Designing an antibody against a clostridial YokE-like PH domain

The target is a YokE-like PH domain-containing protein from Clostridium, possibly just one domain of it.

Target sequence: MYFLEDGIFIGNKFIEYIDIRSLDFIEEKNDVFIIKIYYIFLEKDFTVSYKINHDSKSKIEDYINSLSINVNINGE

The binder is an antibody Fv that starts as: VH: QVQLVQSGAEVKKPGASVKVSCKASGYTSILKLTHWVRQAPGQGLEWMGYIILSRGKTKYNEKFKGKATMTSDTSASTAYMELSSLRSDDTAVYYCARDKRFNQPFAYWGQGTTVTVSS VL: DIVMTQSPSTLSASVGDRVTITCKASQSVKKYLAWYQQKPGKAPKLLISDASTLQSGVPSRFSGSGSGTEFTLTISSLQPDDFATYFCQQYFSRTLTFGQGTKLEIK

The predicted pose of the binder on its target:
Amino acid sequence: MYFLEDGIFIGNKFIEYIDIRSLDFIEEKNDVFIIKIYYIFLEKDFTVSYKINHDSKSKIEDYINSLSINVNINGE
Amino acid sequence: QVQLVQSGAEVKKPGASVKVSCKASGYTSILKLTHWVRQAPGQGLEWMGYIILSRGKTKYNEKFKGKATMTSDTSASTAYMELSSLRSDDTAVYYCARDKRFNQPFAYWGQGTTVTVSS
Amino acid sequence: DIVMTQSPSTLSASVGDRVTITCKASQSVKKYLAWYQQKPGKAPKLLISDASTLQSGVPSRFSGSGSGTEFTLTISSLQPDDFATYFCQQYFSRTLTFGQGTKLEIK
């Protein structure tokens, strides 16, 4: 999973930030986090989830907060 | 705080081209994405497309592909839109606009640039 | 493209009236609908985002409602400053589209 200047590359898919409606961090058991991305593409709703470790969560949050995008970050 | 200032009115003949500028003042993070919107006399608003200023990446409304060319100068905090092969039905006010964030409606608008195409 | 249809095209009203403007989308745009006010010779001004969220500095007499395909803008007690043209806009699709506008005129 890669954060580029204009979007997120995940699961061989590129999701542009302009299409993202929410980006949530969901804590699972054992310091596993899930990033859940809700987006709209070709006038349809999509949700994609990606498992991340604890160390990656803080880096991803810091990067997203540096962007001027309308994204909700739900850490807990 | 955030201002978008556009270049002045233009009068052109058919077949000419025109380049409209949109300069942002404030802070540089607001220049990441600029939209262009057209309003013909007595008509509604039409979205023309956007440019991401730092990368020059564009998305055009299909209606305006081949008519409009969007460019940017990041060092001058300026977006440009060039209209080519002008016709009388290109007469309109052209606005630049910006959301507060991606995927939001337009909170910031330029004052508009009137382009008149007449013989 | 998602077609946005406003009604009425023109509305005559008096100061103090309650007015309602309707916007209909050709397919669901969920809550991703905005309302703008435009006065002659001026750029549009954003009033409402996400169907019902009032923008900072916009008077509380303005309100928005709806979701999916039908939306309304309401002015509870019309003021002289409110005579303008109003546009809805969807931002569900990447191709952004506006309604044709509603001109609100003094009676």
């Amino acid at each position: 999973m890669y954060f580029l200047e204009d979007g997120i590359f995940i699961g061989n898919k590129f999701i542009e930030y302009i299409d993202i409606r929410s980006l949530d961090f969901i804590e699972e058991k054992n310091d596993v986090f899930i990033i859940k991305i809700y987006y709209i593409f070709l006038e349809k709703d999509f949700t994609v989830s990606y498992k991340i470790n604890h160390d990656s969560k803080s880096k991803i949050e810091d990067y997203i907060n540096s962007l001027s995008i309308n994204v909700n970050i739900n850490g807990e | 705080q955030v201002q978008l200032v556009q270049s002045g009115a233009e009068v052109k003949k058919p077949g000419a081209s025109v380049k409209v500028s949109c300069k942002a003042s404030g802070y540089t993070s607001i220049l990441k994405l600029t939209h262009w919107v057209r309003q013909a006399p007595g008509q509604g608003l039409e979205w023309m497309g956007y440019i991401i200023l730092s990368r020059g990446k564009t998305k055009y409304n299909e209606k305006f592909k081949g008519k409009a060319t969007m460019t940017s100068d990041t060092s001058a905090s300026t977006a440009y839109m060039e209209l080519s092969s002008l016709r009388s039905d290109d007469t309109a006010v052209y606005y630049c606009a910006r959301d507060k964030r991606f995927n939001q409606p337009f909170a910031y608008w330029g004052q508009g640039t009137t382009v008149t195409v007449s013989s | 493209d998602i077609v946005m249809t406003q009604s009425p095209s023109t509305l005559s009203a008096s100061v103090g009236d309650r007015v309602t403007i309707t916007c209909k989308a050709s397919q669901s745009v969920k809550k991703y609908l905005a309302w703008y006010q435009q006065k002659p010779g001026k750029a549009p001004k954003l009033l409402i985002s996400d169907a019902s969220t009032l923008q900072s500095g916009v008077p509380s007499r303005f309100s928005g409602s709806g979701s999916g395909t039908e939306f309304t803008l309401t002015i509870s007690s019309l003021q002289p400053d409110d005579f303008a043209t109003y546009f809805c806009q969807q931002y569900f699709s990447r191709t952004l589209t506006f309604g044709q506008g509603t001109k609100l005129e003094i009676k």

The target site combines hydrophobic residues (Y17, I18, I40, L67, I69), acidic ones (E5, D6, E16, D19, E43, D45), the basic R21 and the polar S66, S68 and N70. Binder residues are labelled heavy or light, and numbering is sequential along each chain. All structures and binding changes here are computed, and none is confirmed by measurement.

The first variant tries light K30→S and R94→K, and predicted binding holds about steady. Light S30 hydrogen-bonds to target D45, while light K94 forms salt bridges with target E16 and D19. The starting design has no reliable pose for comparison, and it remains the best design so far.

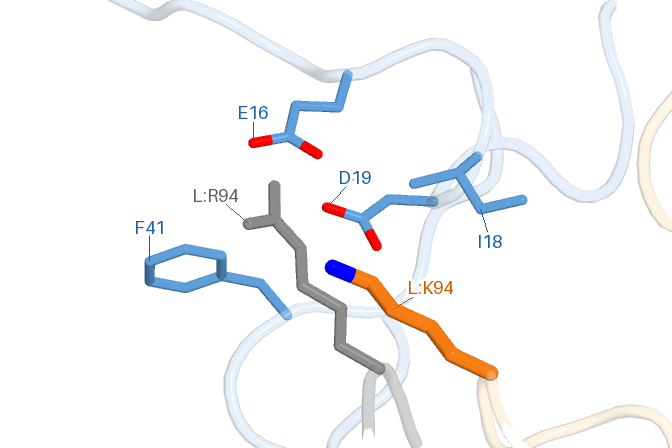
Light R94→K near target E16 and D19, with the old side chain gray, the new one orange and target residues blue. Here and below, any dashes link polar atoms that lie close in one sampled model; the text counts only contacts that most of the models share.

With light S93→G in CDR-L3, predicted affinity is similar. Glycine removes a hydroxyl and loosens the backbone, but neither version can be placed reliably on the target. Serine stays.

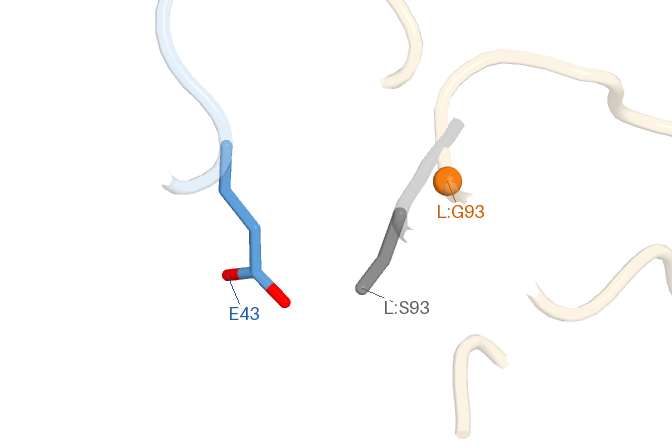
Light S93→G with target E43.

After heavy N103→Y and light R94→L, predicted affinity is lower. One replacement adds aromatic bulk and the other removes a positive charge. With no dependable pose, contacts cannot explain the decline, and neither is kept.

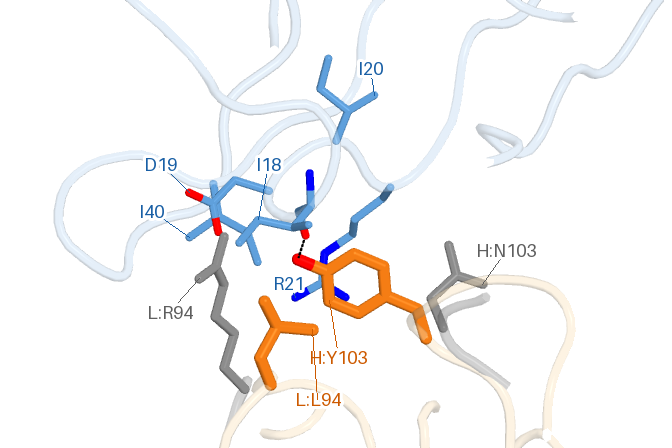
Heavy N103→Y and light R94→L with target I18, D19 and R21, the old binder laid onto the new pose.

When heavy R55→N and light Y32→E are introduced, modelled binding is weakened. Both make the binder more negative, which may suit an acidic site poorly, but the pose remains uncertain. The starting design stands.

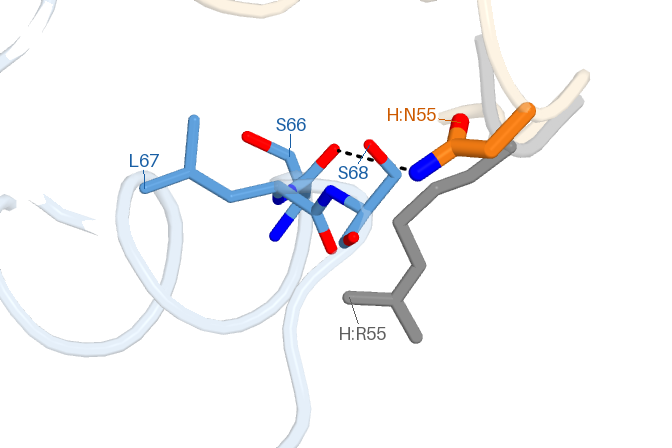
Heavy R55→N with target S66, L67 and S68, the old binder laid onto the new pose.

The next variant tries heavy F102→V and N103→A, and predicted binding rises. A defined pose appears, with heavy V102 against target Y17 and I18, and heavy A103 against target I18. Smaller nonpolar side chains may let CDR-H3 settle onto this hydrophobic patch, though their separate contributions are unknown. This becomes the best design so far.

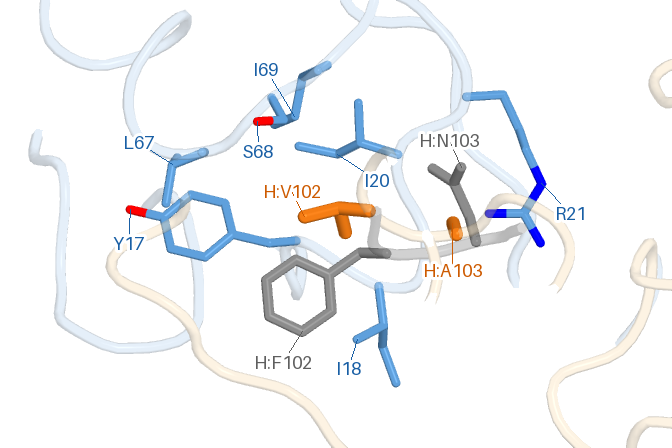
Heavy F102→V and N103→A with target Y17 and I18.

With heavy R55→H in CDR-H2, computed affinity is similar. Histidine still touches target E5 but gives up arginine's salt bridges to target E5 and D6. Those bridges may contribute little overall, perhaps because water competes for the charges. Arginine is retained.

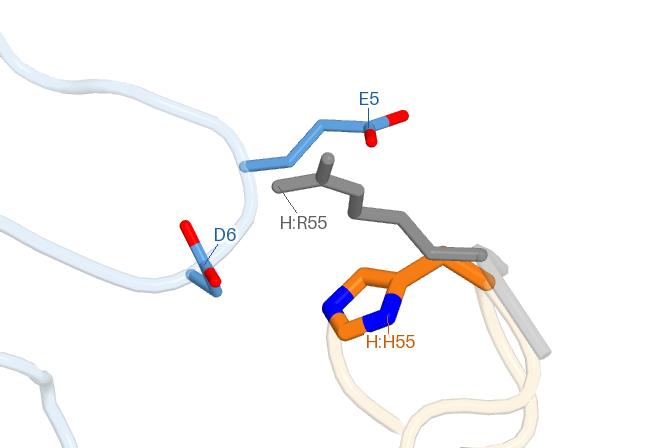
Heavy R55→H with target E5 and D6.

After heavy L33→F in CDR-H1, predicted affinity is higher. Leucine only grazes target I18, whereas the larger ring rests against it, plausibly filling a gap. Heavy V102 leaves target I18, but heavy L31 gains contact with target L67, and heavy S29 and Q104 hydrogen-bond to the target backbone at L67 and R21, respectively. The replacement is carried forward.

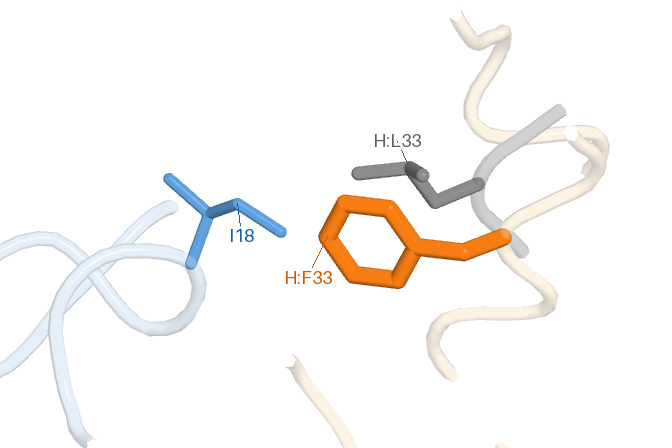
Heavy L33→F with target I18.

When heavy V102→L and light K30→S are introduced, modelled binding is improved. Leucine keeps valine's contact with target Y17 and backbone hydrogen bond with target S68, and also reaches target I69. Light S30 hydrogen-bonds to target D45 in place of lysine's salt bridge. Light Y32 and R94 gain packing against target I40 and I18, respectively, while heavy A103 leaves target R21. Fuller hydrophobic contact may explain the gain, but neither replacement is tested alone. Both are carried forward.

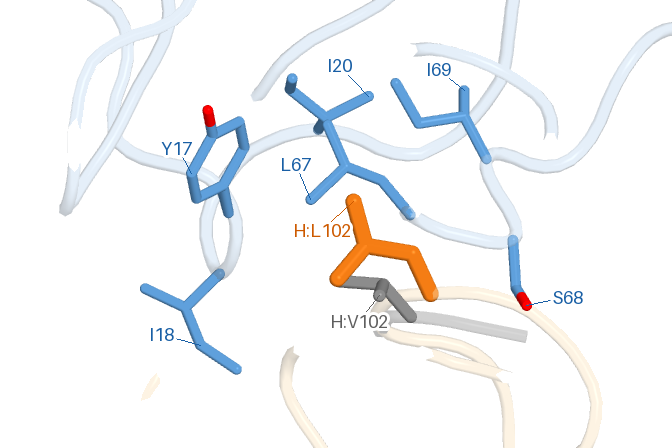
Heavy V102→L with target Y17, S68 and I69.

Another variant tries heavy T28→H and light R94→N, and predicted binding drops sharply. Heavy position 28 loses only faint contact with target S66 and S68. Light N94 hydrogen-bonds to target D19 and R21, whereas arginine forms salt bridges with target E16 and D19 and lies against target I18. Heavy L102 also loses its backbone bond to target S68. The missing charge is a plausible cause, and neither replacement is kept.

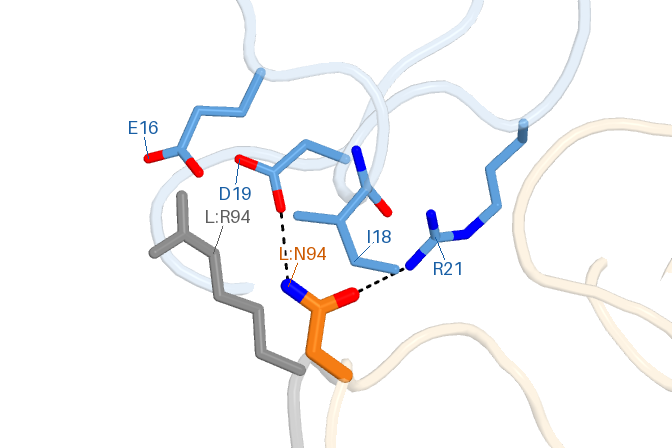
Light R94→N with target E16, I18, D19 and R21.

With light D50→S in CDR-L2, expected affinity is similar. Aspartate merely brushes target N70 and serine makes no lasting contact, so little seems to be at stake. Aspartate stays.

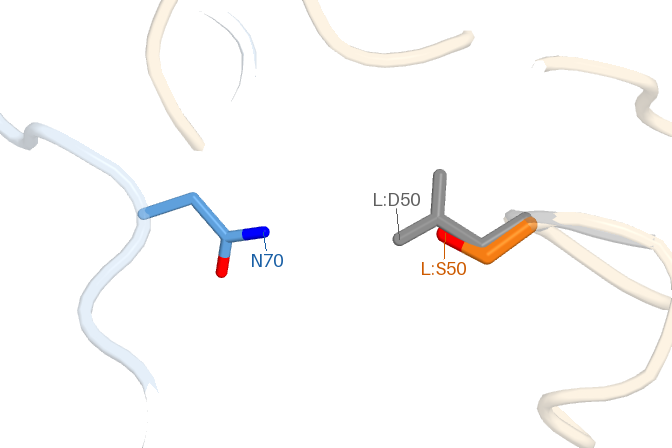
Light D50→S with target N70.

After heavy K100→R and R101→W, predicted affinity is much lower. Heavy position 100 is peripheral either way, but tryptophan hardly reaches target N70, against which heavy R101 packs. The binder shifts, losing the backbone bonds from heavy I30 to target S66 and from heavy L102 to target S68. The rigid ring may fit poorly here, and the pair is discarded.

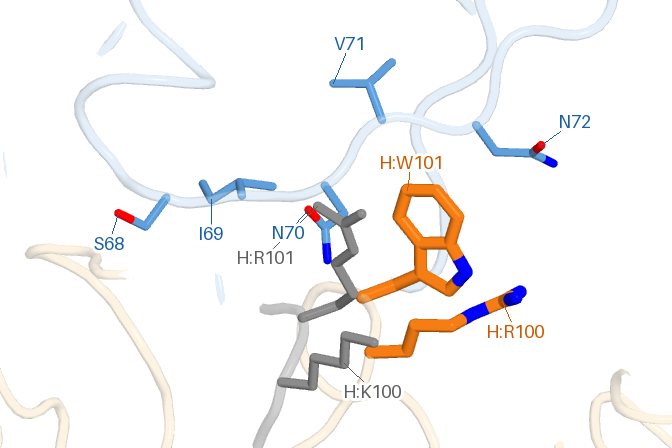
Heavy K100→R and R101→W with target S68, I69 and N70.

When heavy F33→L and Q104→S are introduced, modelled binding is greatly weakened. Leucine gives up the packing against target I18, reversing an earlier gain. Serine, probably too short, loses glutamine's bond to the target R21 backbone and its contact with target N70. Both losses may matter, and neither replacement is kept.

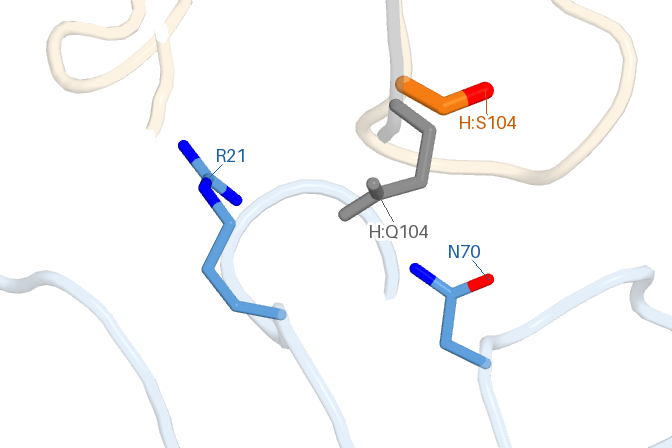
Heavy Q104→S with target R21 and N70.

The next variant tries light F92→R, and predicted binding falls steeply. Phenylalanine lies against target I40, E43 and K44. Of this packing, arginine keeps only target I40, adding a salt bridge to target D45 and a bond to the target E43 backbone. The pose moves, and heavy I30 loses target S66 and L67. New polar contacts apparently cannot repay that disruption, so phenylalanine stays.

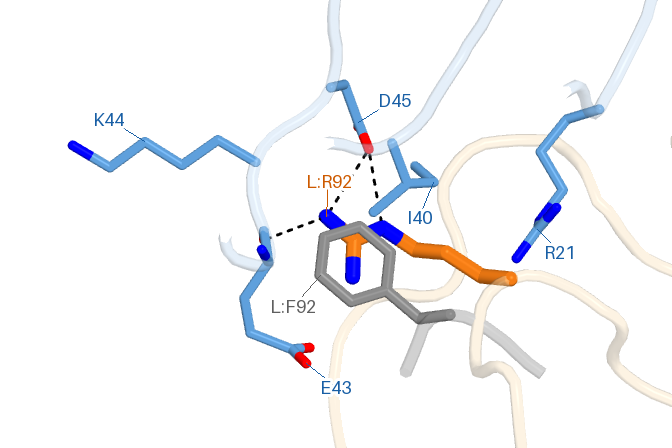
Light F92→R with target I40, E43, K44 and D45.

With heavy S29→K and light D50→L, computed affinity is far lower. Lysine touches target S66 but lacks serine's bond to the target L67 backbone, while leucine meets target S22 instead of grazing N70. Despite new packing elsewhere, the shifted binder again loses heavy I30's hold on target S66 and L67, a likely cost. The pair is dropped.

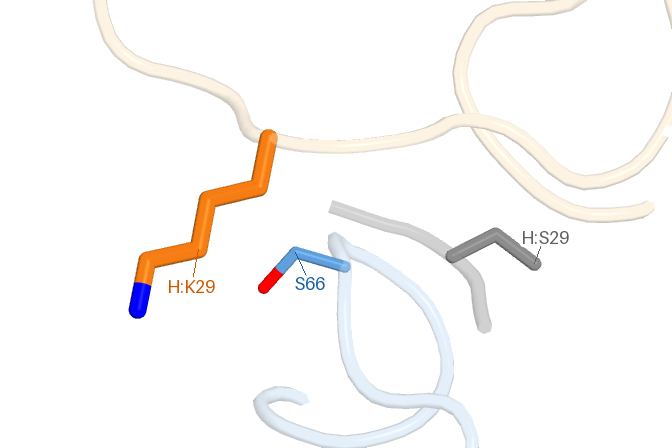
Heavy S29→K with target S66, the old binder laid onto the new pose.

After light Y91→D, predicted affinity is much lower. This residue's backbone bond to target R21 survives, and light S93 gains a bond to target E43, but heavy Q104 loses target N70 and light R94 loses target I18. Direct contacts do not explain the drop; perhaps the ring supports neighbouring loops. Tyrosine is retained.

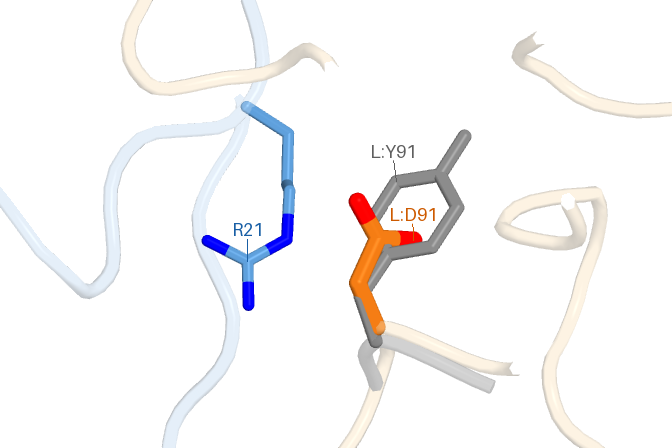
Light Y91→D with target R21.

When heavy L102→M is introduced, modelled binding is greatly weakened. Methionine preserves leucine's contacts and adds target L67, although light R94 slips off target I18. The contacts do not account for so large a loss, though a flexible, unbranched chain may cost more to hold in place. Leucine stays.

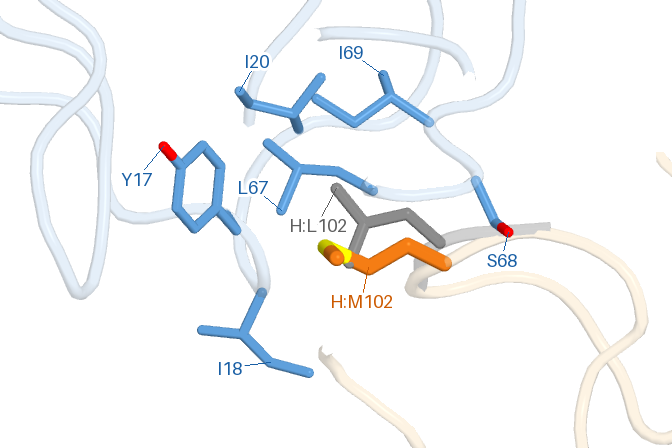
Heavy L102→M with target Y17, L67, S68 and I69.

Another variant tries heavy Q104→D and light R94→W, and predicted binding drops sharply. No reliable pose remains, so the fate of glutamine's contacts with target R21 and N70 is unknown. Tryptophan cannot reproduce arginine's salt bridges to target E16 and D19, and the more negative binder may suit this site poorly. Both are discarded.

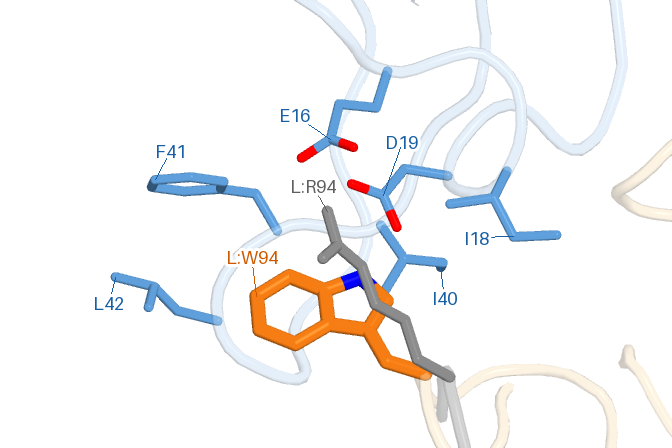
Light R94→W with target E16, I18 and D19, the variant laid onto the earlier design's pose.

With heavy L102→Y, expected affinity is far lower. Tyrosine only skims target R21, I69 and V71, losing leucine's packing and its backbone bond to target S68. The binder shifts, and heavy I30 and L31 lose contacts too. The ring is probably too bulky, and leucine is retained.

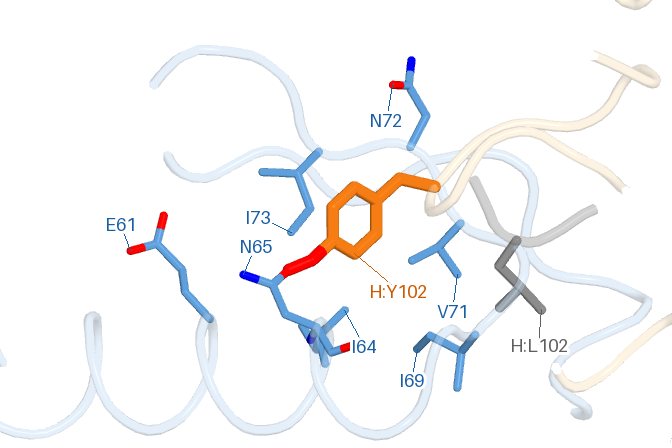
Heavy L102→Y with target I69 and V71, the old binder laid onto the new pose.

The best design overall carries heavy L33→F, F102→L and N103→A with light K30→S. It is predicted to bind far better than the start, with a confidently modelled interface.

Final sequence: VH: QVQLVQSGAEVKKPGASVKVSCKASGYTSILKFTHWVRQAPGQGLEWMGYIILSRGKTKYNEKFKGKATMTSDTSASTAYMELSSLRSDDTAVYYCARDKRLAQPFAYWGQGTTVTVSS VL: DIVMTQSPSTLSASVGDRVTITCKASQSVSKYLAWYQQKPGKAPKLLISDASTLQSGVPSRFSGSGSGTEFTLTISSLQPDDFATYFCQQYFSRTLTFGQGTKLEIK

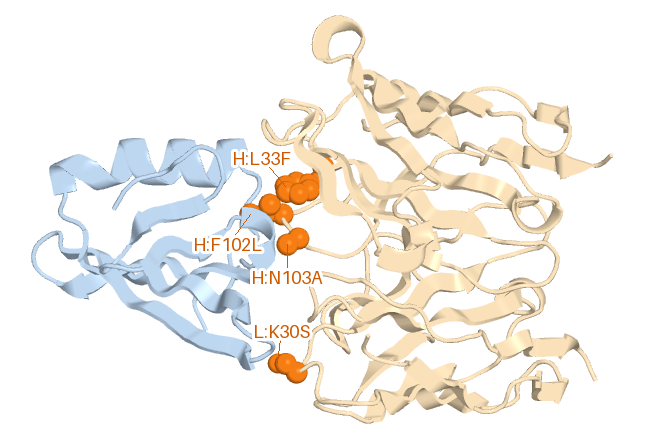
The final complex, with the target pale blue, the binder pale orange and side chains that differ from the start as orange spheres.

The predictions favor a closely fitted hydrophobic centre: an aromatic ring at heavy 33 against target I18, and a medium, branched side chain at heavy 102 against target Y17 and I69, accompanied by a small residue at heavy 103. Around it, heavy S29, I30, L102 and Q104 hydrogen-bond to the target backbone. Heavy R55 and K57 meet target acids, although histidine does about as well at heavy 55.

On the light chain, the predictions favor aromatics at 91 and 92, whose backbones engage target R21, and probably a positive side chain at 94 facing target E16 and D19. Serine at light 30 suffices beside target D45. They disfavor methionine or tyrosine at heavy 102, aspartate at light 91, arginine at light 92, and replacements that pull the heavy loops off target S66 to S68, even when new contacts form elsewhere.